Designing a minibinder against a DUF1841 family protein

The target is a DUF1841 family protein from Caldithrix abyssi.

Target sequence: MEYNPLVAPHPEEWLELDEMERNTLVREYHERAGVKLPDQTMHATFHVIVENQLAEGLPDVVEALERLQNEGLDRHEAIHAIGSVLLEHIWKTVHAPDEFTETESYLKALRKLTKKSWLKKMKK

Starting binder: RRRRAHSVRLDERVPYEEFLEALADVAPAFGARFDVRALPPERRGRTISLLELQRIFSARALRAAQ

All structures and binding changes described here are computer predictions, not laboratory measurements.

What happens when the binder receives L20F and F30H, both in its first helix? Predicted binding is greatly reduced, and the starting binder remains the working design. F30 lies against target H43, F46, H80, G83, S84 and L87, whereas the more polar histidine only grazes E88 and K121. F20 keeps target W91 and V94 but loses H95. Vacating the phenylalanine's site is the likelier cause, though the substitutions are not tested separately.

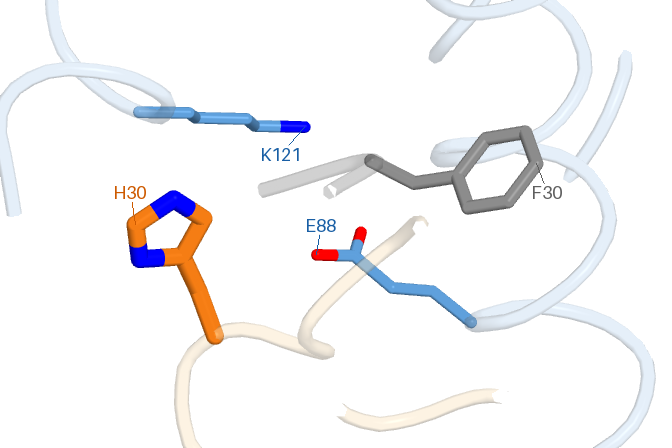
F30H near target E88 and K121, with the old binder laid onto the new pose; in close-ups the old side chain is gray, the new one orange and target residues blue. Here and below, any dashes link polar atoms that lie close in one sampled model; the description keeps to bonds found in a majority of the models.

How does the binder fare with A29D in the first helix and A32V in the following loop? Predicted binding is improved, and both enter the working design. D29 keeps a backbone hydrogen bond to target H80, touches P38 and adds a hydrogen bond to H43, a suitable partner for a carboxylate. V32 retains target S84, L87 and E88 and reaches K121. Either substitution could supply the gain.

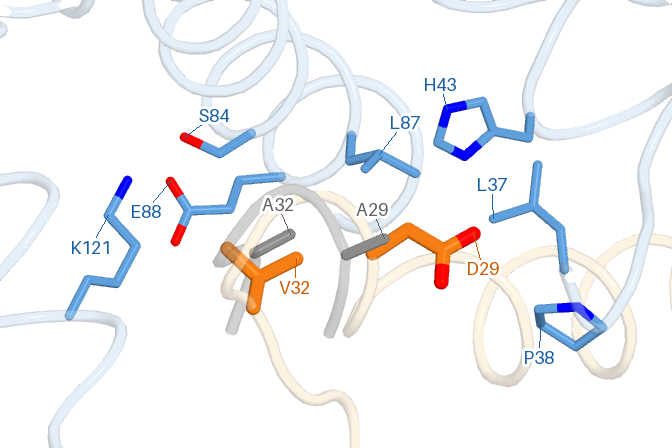
A32V and A29D with target H43, S84, L87, E88 and K121.

What does A22V do in the first helix? It improves predicted binding and is carried forward. Alanine hardly reaches target D39 and M42, while valine rests against both, probably filling spare room. Binder S7 and V8 also gain hydrogen bonds to target Q40 and D39, respectively.

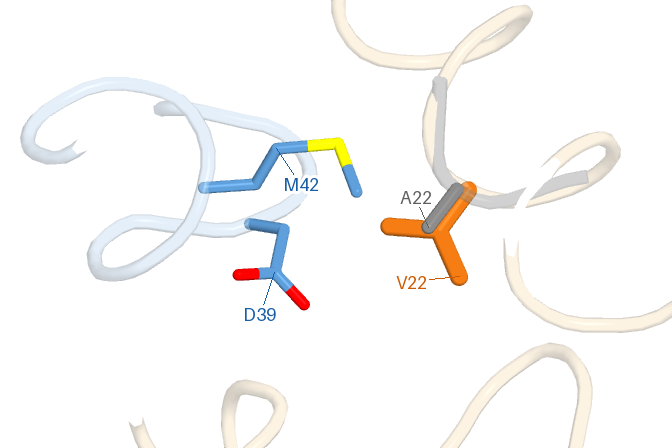
A22V with target D39 and M42.

What follows from V22D and F30E in the same helix? Predicted binding is sharply reduced, so neither is kept. D22 puts a negative charge beside target D39. E30 hydrogen-bonds to target H80 but gives up the ring's contacts with H43, F46 and G83. Charge repulsion and lost nonpolar packing may both contribute.

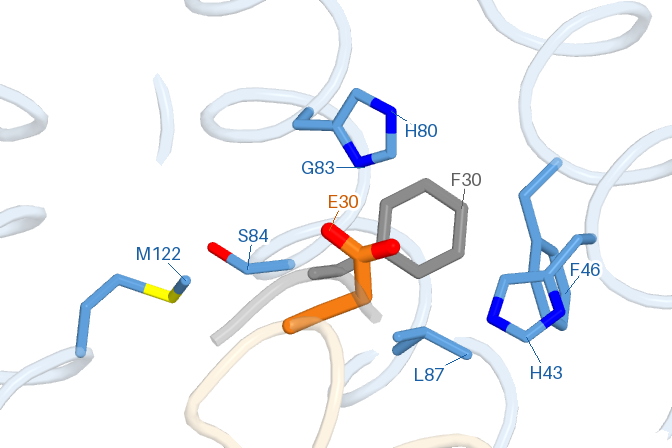
F30E with target H43, F46, H80, G83, S84 and L87.

How does the round with F34L in a loop and A59G in the third helix turn out? Predicted binding is essentially unchanged, and the working design stays. Leucine loses target E88 but still meets the hydrophobic L87 and W91, which may be enough. Glycine loosens a small contact with target E56.

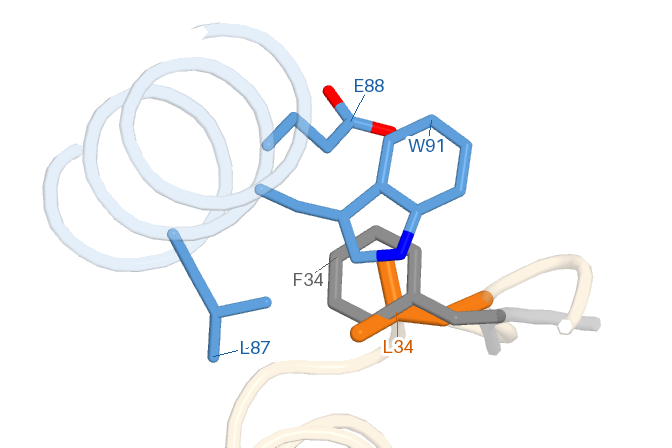
F34L with target L87, E88 and W91.

What about F30D with F34I? The pair greatly reduces predicted binding and is dropped. The binder shifts on the target, D30 merely brushes target K124, and I34 retains only W91. A short, charged side chain seems a poor stand-in for the ring at position 30, although isoleucine may share the blame.

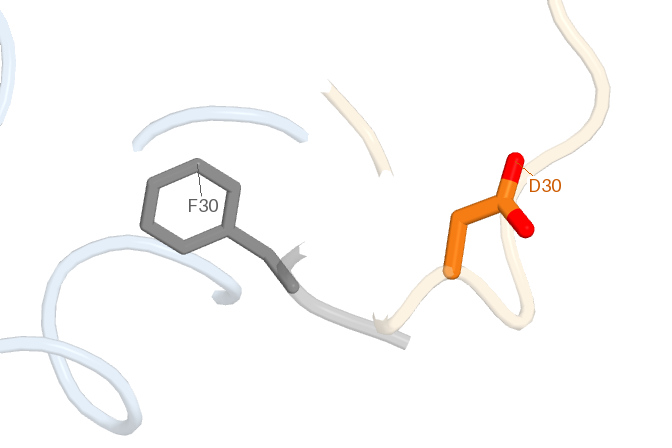
F30D, with the old binder laid onto the new pose and no target residue close enough to draw.

What comes of Q54A and F57Y in the second helix? Predicted binding is improved, and the working design takes both. Tyrosine keeps the ring against target L86, H89, I90 and F100, trades I49 for T103 and Y106, and adds a hydrogen bond to H89. Alanine gives up glutamine's hydrogen bonds to target E19 and N23 and touches only I49. The tyrosine's added contacts offer a plausible explanation, but this round cannot divide the credit.

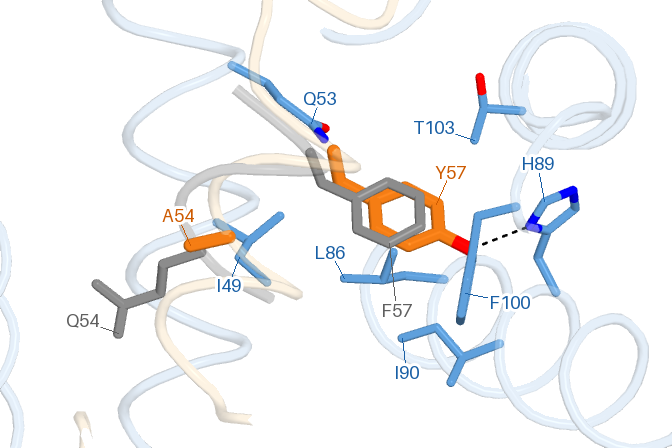
F57Y and Q54A with target I49, L86, H89, I90, F100 and T103.

What is the effect of the loop substitutions F34L and D35L? They leave predicted binding about level and are not adopted. L34 holds on to target W91 while losing L87 and E88, and position 35 only skims W91 with either side chain. An aromatic ring appears optional at position 34.

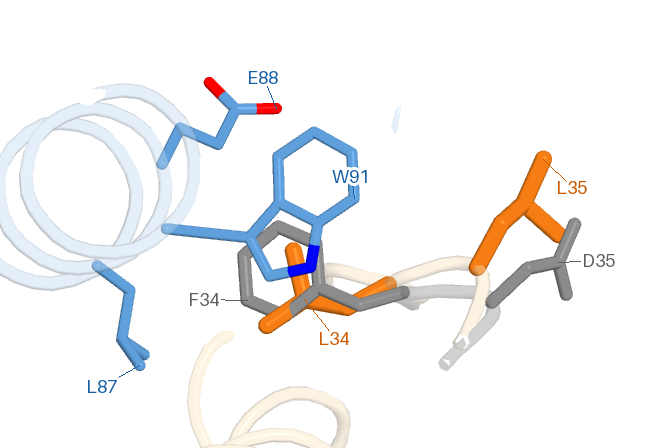
F34L and D35L with target L87, E88 and W91.

How do F34W in that loop and L53E in the second helix perform? Predicted binding is reduced, and both are discarded. Tryptophan meets the same target residues as phenylalanine: L87, E88 and W91. L53 sits among target F46, I90 and F100, but glutamate keeps only I90. A charge in this hydrophobic patch is the more likely problem.

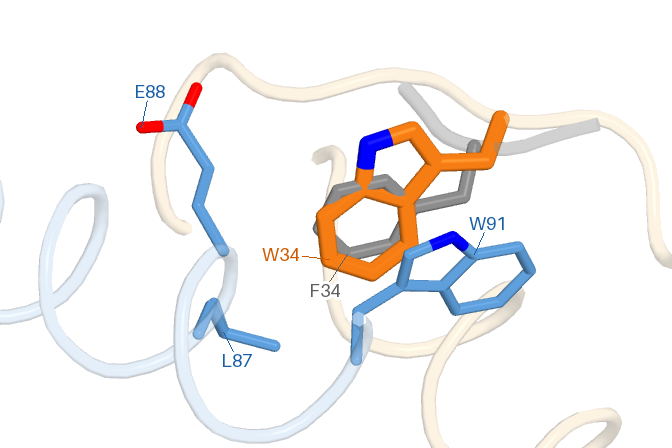
F34W with target L87, E88 and W91.

What does V8L do in the binder's opening loop? Predicted binding is much the same, so valine stays. Both residues touch target D39 and hydrogen-bond through their backbone to D39 and T41. Backbone bonds need no particular side chain, which may explain the tolerance.

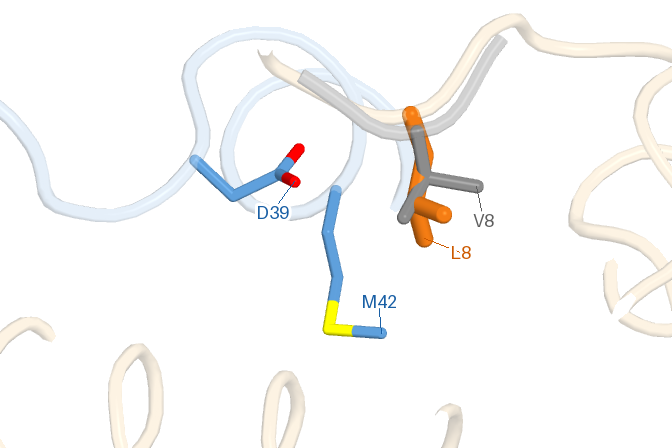
V8L with target D39 and M42.

What results from L10S in the opening loop and A54L in the second helix? There is no clear change in predicted binding, and neither is retained. Serine largely loses leucine's contacts with target E19, M20 and N23, while L54 extends beyond I49 to E19, T45 and V48. The effects may cancel, or both may be small.

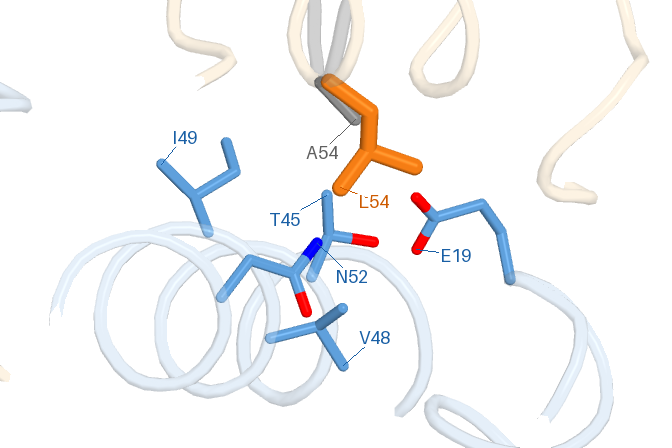
A54L with target E19, T45, V48, I49 and N52.

How does the design respond to V26R in the first helix and A59M in the third? Predicted binding is strongly reduced, and the pair is set aside. V26 nestles against target D39, M42, H43 and F46. Arginine reaches P38 but loses H43 and F46, suggesting that a compact nonpolar residue fits better. M59 loses target E56 and L58, so it may also contribute.

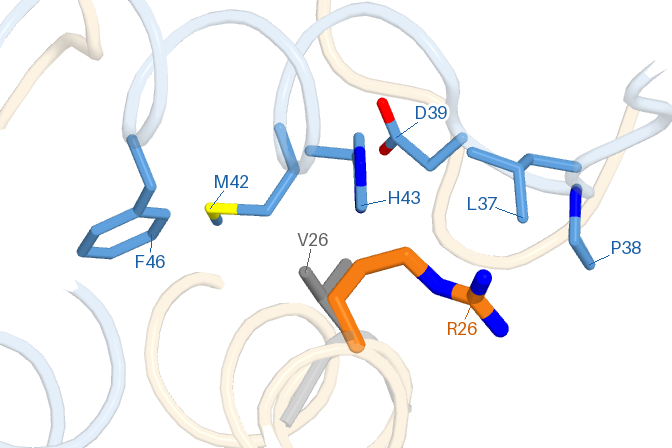
V26R with target P38, D39, M42, H43 and F46.

What happens with L62S in the third helix? It reduces predicted binding, so leucine stays. L62 contacts target Q53, L58, T103, Y106 and L107, whereas the small, polar serine finds no lasting partner. With only this substitution made, the loss points to a need for hydrophobic bulk here.

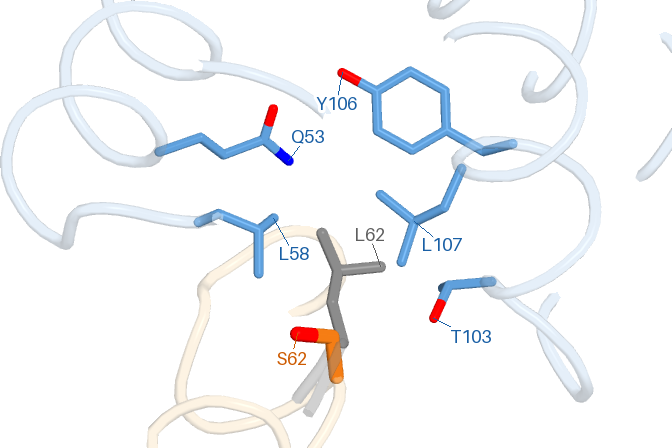
L62S with target Q53, L58, T103, Y106 and L107.

What do E42R in a loop and R63H in the third helix bring? Predicted binding is reduced, and the working design keeps neither. E42 touches target P97, while R63 lies against L58 and hydrogen-bonds to the backbone of E56. Neither replacement holds a stable contact. Histidine may be too short for arginine's role, but either loss could matter.

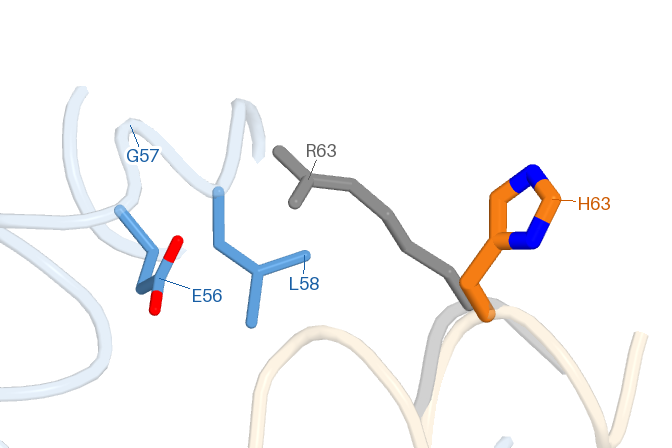
R63H with target E56, G57 and L58.

How does I56V fare in the second helix? Predicted binding is effectively unchanged, and isoleucine is retained. The shorter valine loses target F100 and only brushes T103, so that contact appears to contribute little.

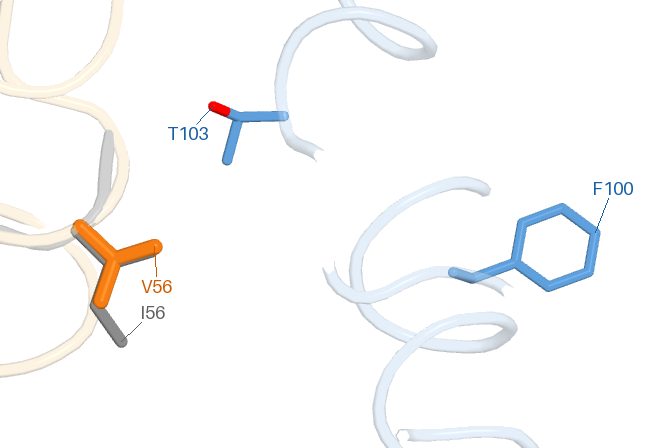
I56V with target F100 and T103.

What follows from L39N in a loop and L50F in the second helix? This round reduces predicted binding and is not carried forward. N39 exchanges target V94 for H95, including a backbone hydrogen bond. F50 keeps target M42 and T45 but loses T41, and binder S7 and V8 lose their hydrogen bonds to that same stretch of the target. The larger ring may disturb the opening loop, though its effect is not isolated.

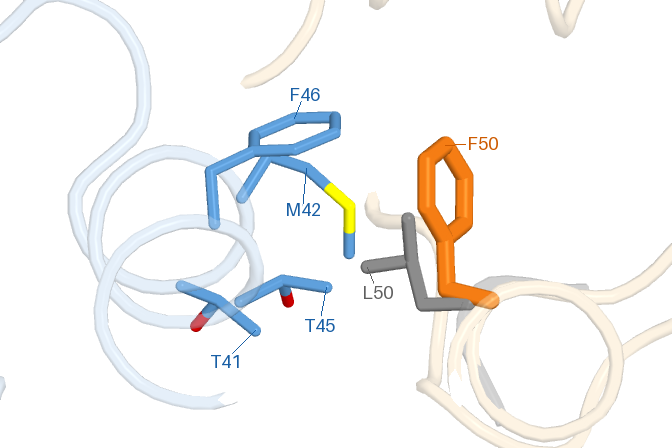
L50F with target T41, M42, T45 and F46.

What comes of F19S in the first helix and Y57V in the second? Predicted binding is greatly reduced, and both are rejected. Serine loses phenylalanine's contacts with target M42 and I90. Valine still touches target L86 and H89 but loses I90, F100, T103, Y106 and the hydrogen bond to H89. Removing both rings probably leaves too much hydrophobic surface uncovered.

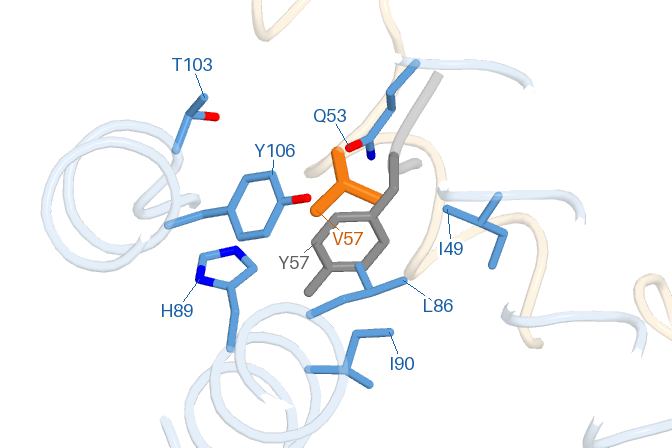
Y57V with target L86, H89, I90, T103 and Y106.

What happens when F30E is paired with the loop substitution R37P? A large reduction in predicted binding follows, so the working design stands. P37 keeps target H95 and adds W91. E30 hydrogen-bonds to target H43 and H80 but loses F46, G83 and S84, and binder D29 loses its bond to H43. Polar bonds apparently cannot replace the ring's packing.

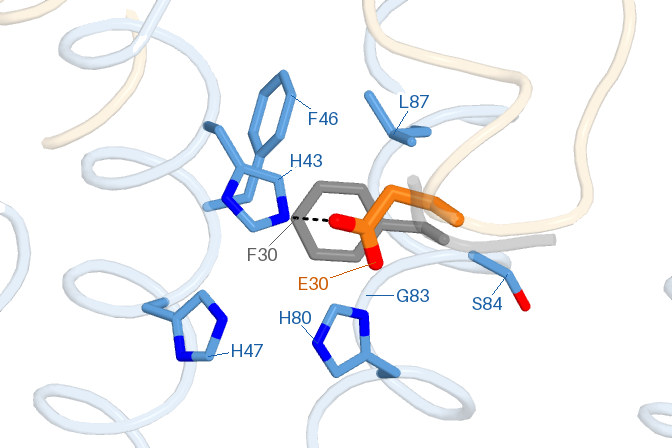
F30E with target H43, F46, H80, G83, S84 and L87.

How do V22R in the first helix and R43F in a loop turn out? Predicted binding is about unchanged, and neither is adopted. R22 keeps target M42 and forms a salt bridge with D39. F43 touches target V94 but loses arginine's hydrogen bonds to the backbone of T93, V94, A96 and D98. A gain may offset a loss, but the pair cannot show this.

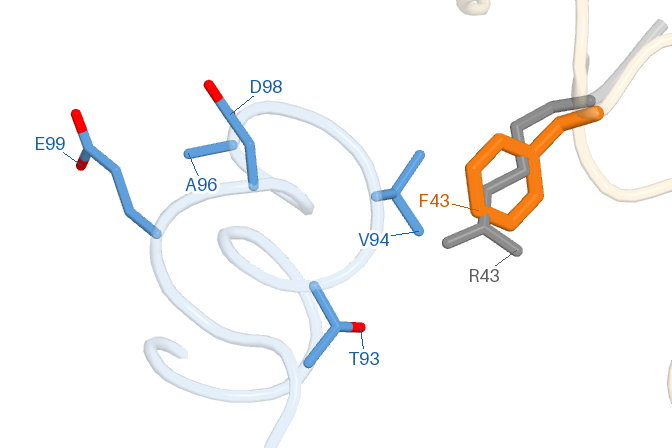
R43F with target T93, V94, A96 and D98.

The best design carries A22V, A29D, A32V, Q54A and F57Y. Its predicted binding is greatly improved over the start, and its modelled interface is confident.

Final binder: RRRRAHSVRLDERVPYEEFLEVLADVAPDFGVRFDVRALPPERRGRTISLLELARIYSARALRAAQ

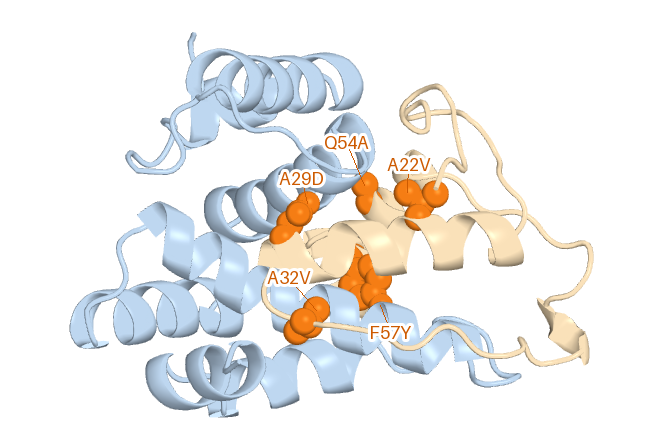
The final complex, with the target pale blue, the binder pale orange and side chains that differ from the start as orange spheres.

For this target, the predictions favor a hydrophobic core supported by a few hydrogen bonds. Binder F30 covers the site around target F46, H80 and L87, and every design replacing it with histidine or an acid fares far worse, though always alongside another substitution. Single substitutions support valine over alanine at binder position 22, beside target M42, and leucine over serine at 62, beside Y106 and L107. Paired substitutions suggest keeping an aromatic at binder position 19, a compact nonpolar residue at 26, and leucines at 50 and 53. They also favor binder D29 and Y57, which hydrogen-bond to target H43 and H89, respectively.

Binder positions 8, 34, 54 and 56 appear to tolerate some hydrophobic alternatives. The predictions argue against charges at binder positions 26, 30 and 53, against shrinking the large side chains at 19, 57 and 62, and, more tentatively, against placing an acid next to target D39.